The target is the endolytic peptidoglycan transglycosylase RlpA from Candidatus Methylospira mobilis.

Target sequence: MLRYKWASKFLFALGLFLSCLGVHGEELSIVERNTVEKRKHKQMGVASFYHERFHGRRTANGERYNKDALTACHAHLPFGTLIRITNLRNFKSTEVRINDHNRLGGGRILDISTRAARELDMMRSGVARVELEVLAWGNAD

Starting minibinder sequence: MRFSYEDYAILFDAFMDKILEIGRDPEAFEEYLENFLEYMRRNGYDPERARAMLRRVWEEFRR

Computed backbone of the complex, before any changes:
């Protein structure tokens, strides 16, 4: 039975994965760029969720954090912004409203409510690799 | 917007973690693959070109 070393299998898989995603061709044709929805803002990174002890504490927008509401913290998105979060490991998604701001280090882009983490099936891991997509911008005035 | 280098790394890590969990279950893999390819399609990538290659990755790791 022929088995590659772990590192060899990893590099093989990475090579195939990058090939099917077209890494050496970063930009689509001009035509395809013109058909892509230009209003959408997307970001990938790590999400974690608030510890339960924060329930009832005030968030940056003056609300109280409610572990059972669908809300999140982001460093820069305006309060009230509605985003879709997709867990990239299982492609479950949920929609949350930004009601908190904080600087998040270490590749983290979101802290989400406990309910949002449950919807994304990330309670056991505590973190997940996610994509966020802005669905509606919050009040900028 | 197109994936950055860091985006590709995040997506690859997520894919690999998932297929190692799936193991030898072809029905679970096909369900995951369809979700993954739909995500790629929404981001402007051709899913049919990717399908056979991603299956091959799973077959190498599905022990």
């Amino acid at each position: 039975m022929l088995r590659y070393k772990w590192a060899s299998k990893f590099l093989f898989a990475l090579g195939l994965f990058l090939s099917c995603l077209g890494v050496h061709g970063e930009e689509l044709s001009i035509v395809e760029r013109n058909t892509v929805e230009k209003r959408k803002h997307k970001q990938m990174g790590v999400a974690s969720f608030y510890h339960e002890r924060f329930h009832g504490r005030r968030t940056a927008n003056g609300e109280r954090y409610n572990k059972d509401a669908l809300t999140a913290c982001h460093a820069h998105l305006p309060f009230g912004t509605l985003i879709r979060i997709t867990n990239l490991r299982n492609f479950k998604s949920t929609e949350v409203r930004i009601n908190d701001h904080n600087r998040l280090g270490g590749g983290r882009i979101l802290d989400i409510s406990t309910r949002a983490a449950r919807e994304l099936d990330m309670m056991r891991s505590g973190v997940a690799r996610v994509e966020l997509e802005v669905l509606a911008w919050g009040n900028a005035d | 917007m197109r994936f950055s280098y860091e985006d590709y790394a995040i997506l690859f890590d997520a894919f690999m973690d998932k297929i190692l969990e799936i193991g030898r279950d072809p029905e679970a893999f096909e369900e995951y693959l369809e979700n993954f390819l739909e995500y790629m399609r929404r981001n402007g990538y051709d899913p049919e070109r990717a399908r056979a290659m991603l299956r091959r990755v799973w077959e190498e790791f599905r022990r």

All structures here, and all verdicts on whether a change strengthens, weakens or maintains binding, are computed rather than measured.

The first mutant, F12S/Y32E, is predicted to be severely damaging, so the starting sequence remains the working design. Binder F12, in helix 1, lies against target F10, A13, L14 and F17, while Y32, in helix 2, rests on target F91. With a small polar serine and a charged glutamate in their place, the model finds no reliable binding arrangement. Lost hydrophobic packing is a likely cause, though either substitution could be responsible.

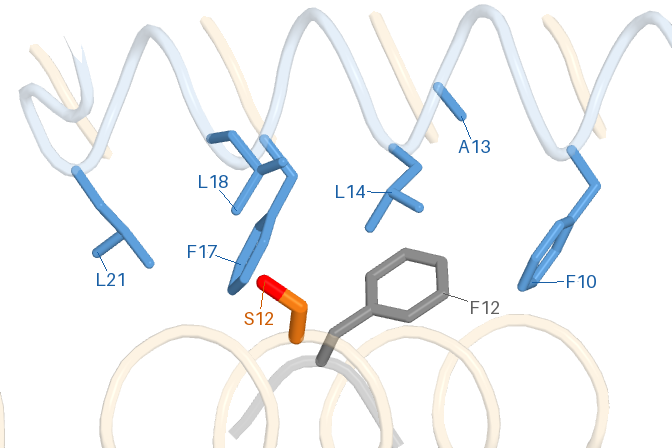
F12S is shown with target F10, A13, L14 and F17, with the old side chain in gray, the new one in orange and target residues in blue. Throughout, dashed lines are the polar contacts of just the one model drawn; some don't hold up in repeat predictions, and the text doesn't count them.

Y8Q/F12Y is predicted to be tolerated, but offers no gain and is not adopted. In helix 1, glutamine at position 8 still touches target L18 and L21, while giving up the tyrosine's contact with V23 and its hydrogen bond to the L21 backbone. Binder Y12 keeps an aromatic ring against target A13, L14 and F17 and hydrogen-bonds to the backbone of F10. Much of the packing survives, which may explain the unchanged result.

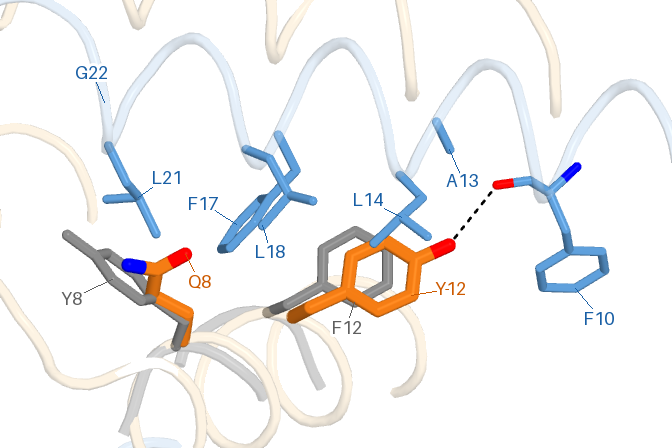
Y8Q and F12Y are shown with target F10, A13, L14, F17, L18 and L21.

Predicted binding also tolerates D13N/L54P, and the working design stays the same. Neutralizing binder D13 in helix 1 removes a salt bridge to target R129, and proline in helix 3 loses the contacts L54 made with target F17 and C20. Proline also tends to disturb helices. New interactions elsewhere, including a salt bridge from binder E31 to target K92, may compensate.

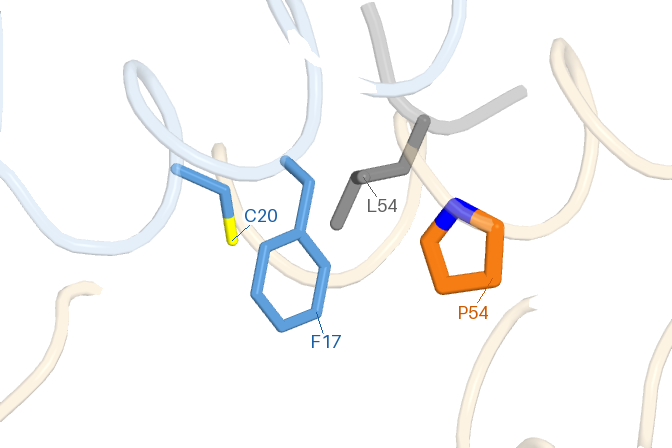
L54P is shown with target F17 and C20.

D13M/D17E is predicted to be advantageous and becomes the working design. Both positions face target R129 from helix 1. Methionine gives up the salt bridge at position 13 but still lies against the arginine, whose long side chain offers a partly nonpolar surface. Glutamate, one carbon longer than aspartate, preserves the salt bridge at position 17 and adds packing against target R89 and R129. Pairing a hydrophobic neighbor with a longer acid appears to suit these arginines, although the two contributions cannot be separated.

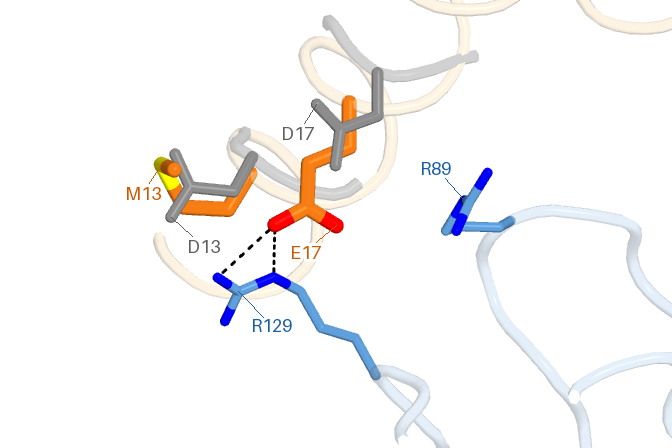
D13M and D17E are shown with target R89 and R129.

The mutant F3M/E21R/Y32R is predicted to be damaging and is set aside. Binder F3, in the N-terminal loop, loses its contact with target M44 on becoming methionine. Reversing the charge at position 21 in helix 1 trades a salt bridge to target R89 for a positive charge near R129. Binder Y32, which in the working design hydrogen-bonds to the target's L88 backbone and contacts R89 and F91, becomes an arginine that only grazes F91. The binder shifts on the target, plausibly in part because this basic patch repels the added arginines.

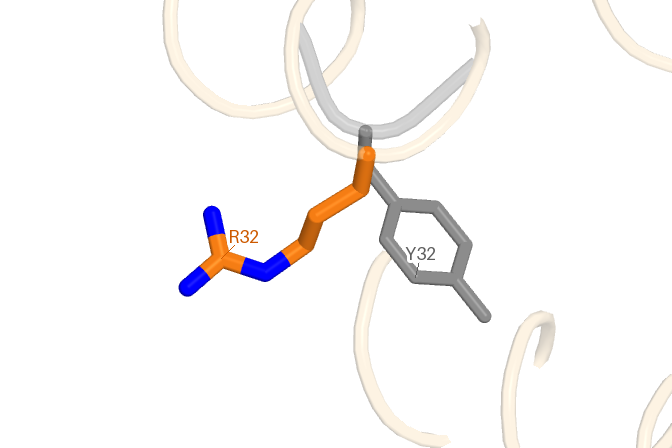
Y32R is shown with the old binder laid onto the new pose, and no target residue is close enough to be drawn.

S4Q/E21N is predicted to be damaging too, and is dropped. Binder S4 sits in the N-terminal loop without a lasting target contact, whereas E21 pairs with target R89, a salt bridge that neutral asparagine cannot form. The mutant has no dependable modelled pose. This second setback involving position 21 suggests that its negative charge is useful, though it has not been changed alone.

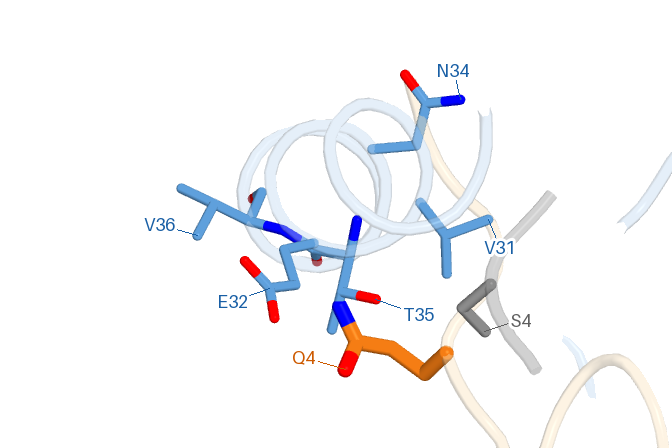
S4Q is shown with target V31, E32, N34, T35 and V36, with the mutant laid onto the earlier design's pose.

For R42E/M53A the predicted effect is advantageous, and both substitutions join the working design. Binder position 42, in helix 2, makes no persistent target contact as either residue. In helix 3, alanine touches target L16 and C20 just as methionine did, so a small side chain seems sufficient there. Elsewhere, binder E17 gains a salt bridge to target R89, and binder F61 regains contact with target A13. The benefit may be indirect, since contacts at the substituted positions do not explain it.

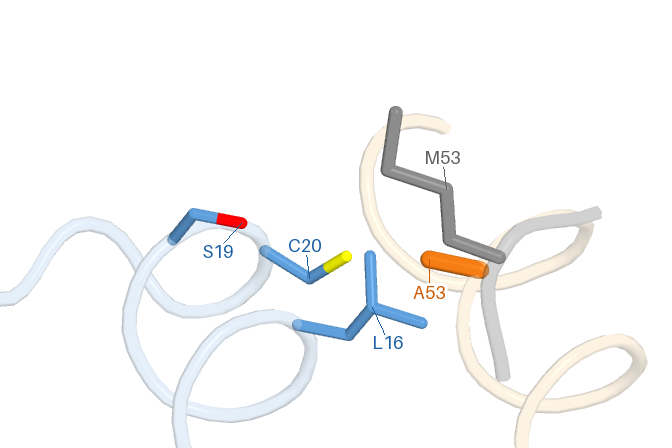
M53A is shown with target L16, S19 and C20.

D7E/E31R is predicted to be tolerated, leaving the working design as it is. The longer acid at position 7 in helix 1 keeps its contact with target M44 and reaches R39 to form a salt bridge. Binder position 31, in helix 2, has no stable contact before or after, while binder Y5 loses touch with target V23. An attractive new charge pair need not improve the design as a whole.

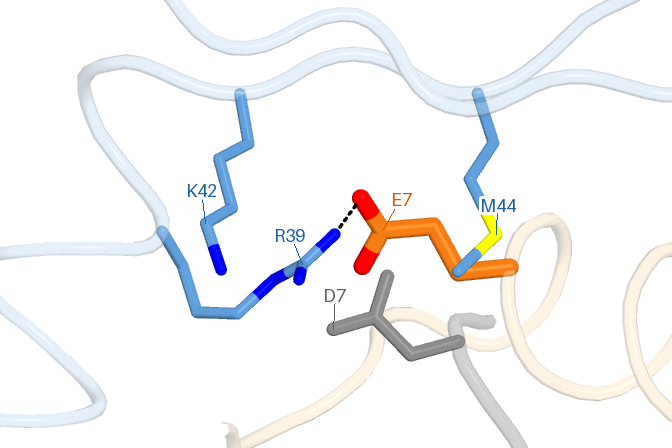
D7E is shown with target R39, K42 and M44.

D7E/A50I/E59D is predicted to be advantageous and is carried forward as the working design. Binder E7 again forms the salt bridge to target R39, now also packing against that residue alongside M44. In helix 3, A50 only brushed target C20, whereas the larger isoleucine settles against C20 and L21. Position 59 has no consistent target contact as either acid. Binder M1 also picks up target V23 and V31, although some contacts elsewhere are lost. Better hydrophobic filling at position 50 is a reasonable explanation, but no mutant isolates it.

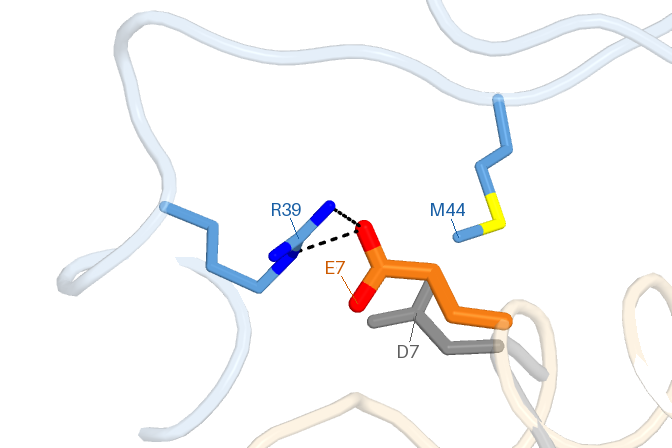
D7E is shown with target R39 and M44.

A14Y/E60W is predicted to be highly damaging and is discarded. Tyrosine at position 14 in helix 1 touches the same target residues as alanine, L88 and R129. Tryptophan near the end of helix 3 likewise keeps the glutamate's contacts with target K9 and F12, including a backbone hydrogen bond to K9. The added bulk thus finds no new partners, while binder M1 and Y8 lose contact with target V23. Crowding, or removal of an acid beside a lysine, may contribute, but the contacts leave the size of the loss unexplained.

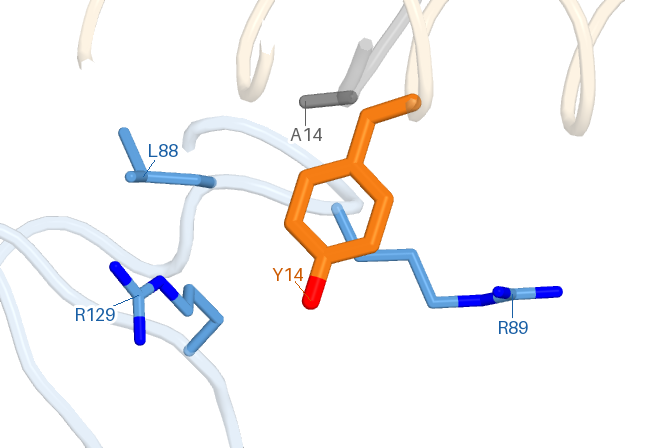
A14Y is shown with target L88, R89 and R129.

A large, damaging effect is predicted for Y8F/L11Y, which yields no credible pose and is not kept. Binder Y8 lies against target L18, L21 and V23, and L11, a turn further along helix 1, fits among target F17, M44 and L88. Since even glutamine was accepted at position 8 in an earlier design, suspicion falls more on position 11, where a large ring with a polar hydroxyl may not fit the leucine's space.

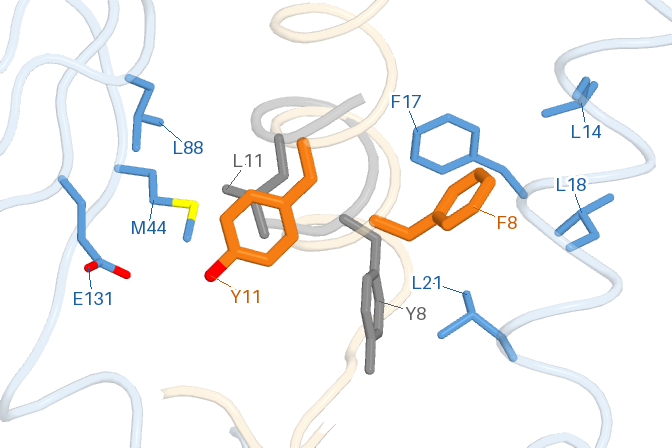
Y8F and L11Y are shown with target L14, F17, L18, L21, M44 and L88.

Y45M/R56Q/E60M is predicted to be strongly damaging, and the working design is retained. In the loop between helices 2 and 3, methionine at position 45 still touches target L21 but cannot make the tyrosine's hydrogen bond to its backbone. In helix 3, Q56 keeps target L16 but loses target F12, which arginine reached. Binder M60 preserves the contacts with target K9 and F12 without the negative charge. The N-terminal contacts with target V23 and V31 also disappear, so several losses may be adding up.

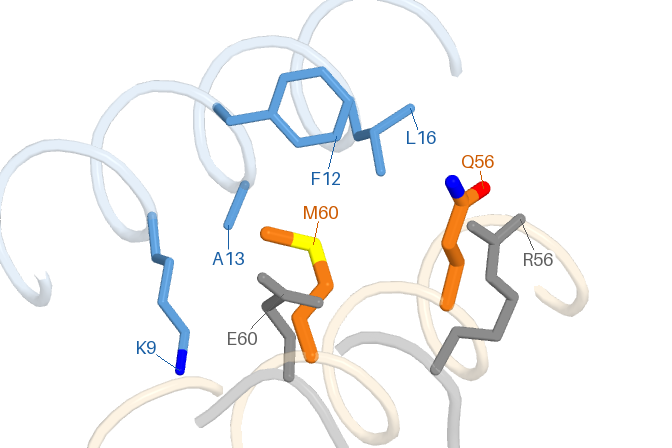
R56Q and E60M are shown with target K9, F12, A13 and L16.

The prediction for Y5H/E17Q is very damaging, so neither substitution is kept. Glutamine is about the size of binder E17 but uncharged, and the salt bridges to target R89 and R129 vanish. At the start of helix 1, Y5 lay against target V23 and L28; histidine instead meets E27, I30 and V31, hydrogen-bonding to E27. The binder moves to a different pose, and the new contacts apparently fail to replace those that held it before.

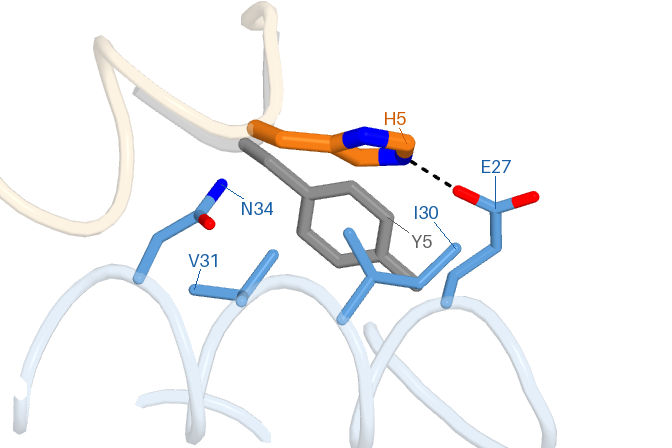
Y5H is shown with target E27, I30, V31 and N34, with the old binder laid onto the new pose.

I10F/F12Y/K18L is predicted to be severely damaging and is rejected, with no trustworthy pose to inspect. In helix 1 of the working design, I10 touches target M44 and R129, F12 covers the patch around target F17, and K18 lies against target R89. F12Y was tolerated earlier, which hints that the trouble is a bulky ring at position 10 or the loss of a polar side chain at 18. Tyrosine could also behave differently in this background.

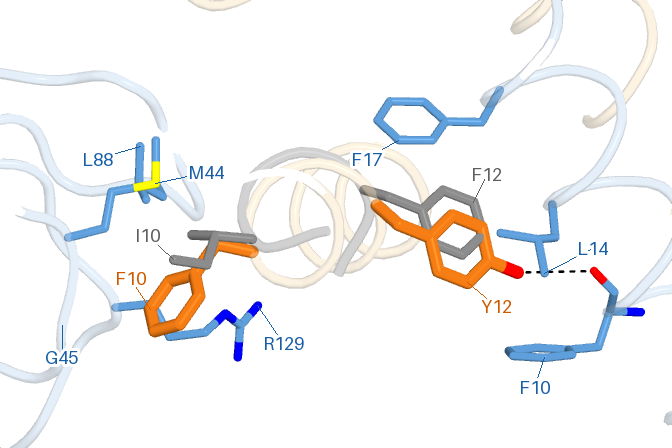
I10F and F12Y are shown with target F10, L14, F17, M44 and R129.

With E7D/F12Y/M13D, the predicted result is heavily damaging, and the working design stands. The shorter D7 still touches target M44 but no longer reaches R39. Binder D13 lies against target R129 without recovering its original salt bridge, and Y12 makes the same contacts as when it was tolerated. Returning positions 7 and 13 to aspartate undoes parts of two earlier gains, which supports the longer side chains without showing which matters more.

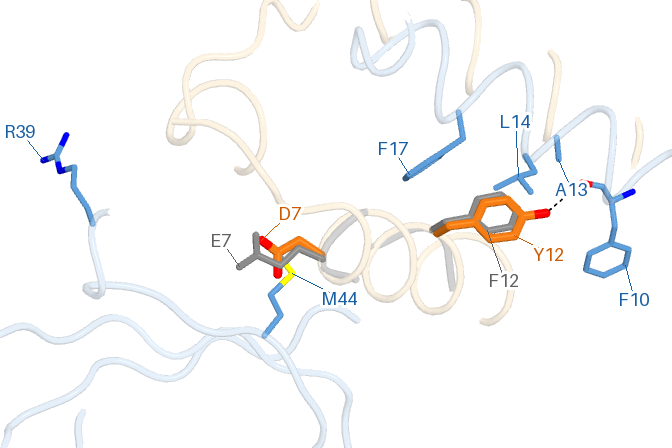
E7D and F12Y are shown with target F10, A13, L14, F17, R39 and M44.

F3S/E17Y is predicted to be greatly damaging and is not taken forward. Serine removes the binder ring that lies against target R39 and M44, and tyrosine removes the charge that engages target R89 and R129. No convincing pose emerges. Both positions also figured in earlier setbacks, consistent with a preference for an aromatic residue at 3 and an acid at 17.

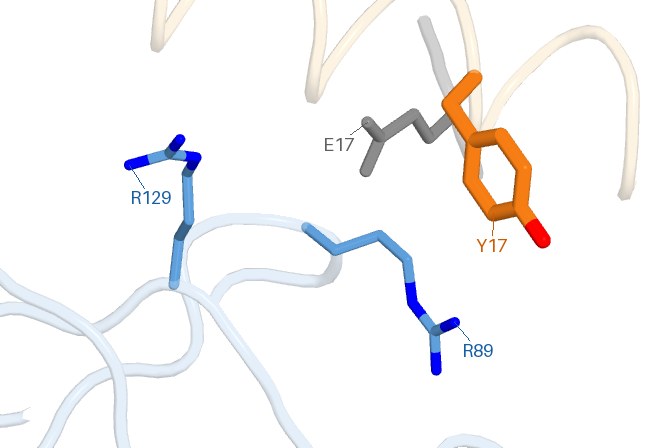
E17Y is shown with target R89 and R129.

F36Y/Y45L is predicted to be deeply damaging and is also set aside, as the model cannot place it with confidence. Binder F36, in helix 2, sits against target F17 and F91, where an added hydroxyl might be buried without a partner. Leucine at position 45, like methionine before it, lacks the hydroxyl that could bond to the target's L21 backbone. Either substitution might account for the result.

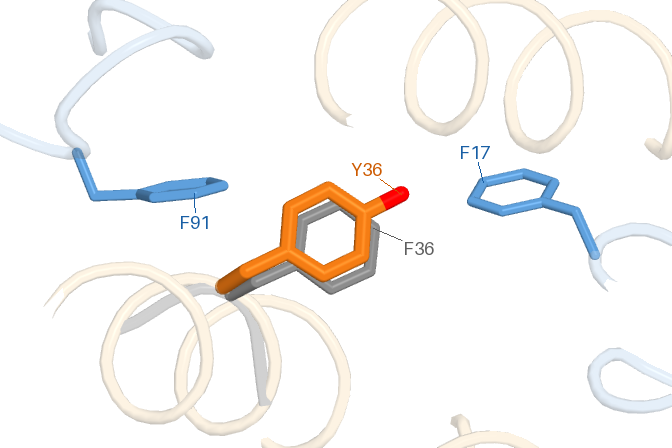
F36Y is shown with target F17 and F91, with the mutant laid onto the earlier design's pose.

The best design overall carries D7E/D13M/D17E/R42E/A50I/M53A/E59D. It has a confidently modelled interface and is predicted to be far better than the starting binder.

Final sequence: MRFSYEEYAILFMAFMEKILEIGRDPEAFEEYLENFLEYMRENGYDPERIRAALRRVWDEFRR

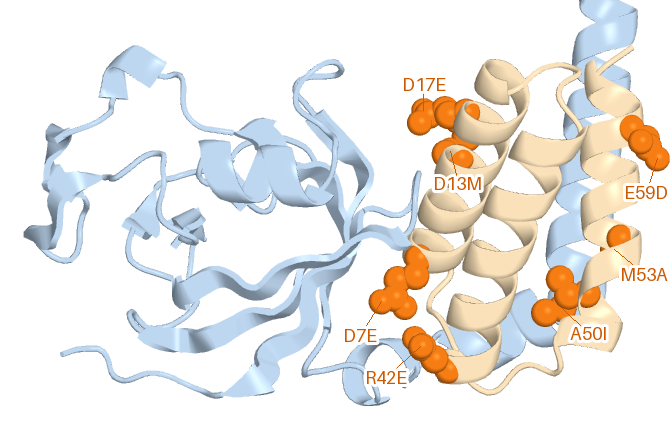
The whole final complex is shown with the target in pale blue, the binder in pale orange and side chains that differ from the start as orange spheres.

The predictions favor a binder that covers the target's hydrophobic helix from F10 to L21 and the nearby M44, L88 and F91, with acids facing the surrounding arginines. Because substitutions were tested in groups, preferences at single positions remain inferences. The favored binder core has an aromatic ring at 12, leucine at 11, phenylalanine at 36 and compact aliphatic residues at 10 and 14. Around it, binder F3 lies on target M44, Y32 rests on F91, and Y45 bonds to the L21 backbone. Beside target C20, isoleucine suits binder position 50 and alanine suffices at 53.

For the charged surface, the predictions favor binder E7 toward target R39, E17 toward R89 and R129, and E21 toward R89, with M13 lying along R129. They disfavor removing or reversing those charges, replacing E60 near target K9 with a hydrophobic residue, stripping the rings from binder positions 3, 32 and 45, or crowding large aromatics into positions 10, 11 and 14.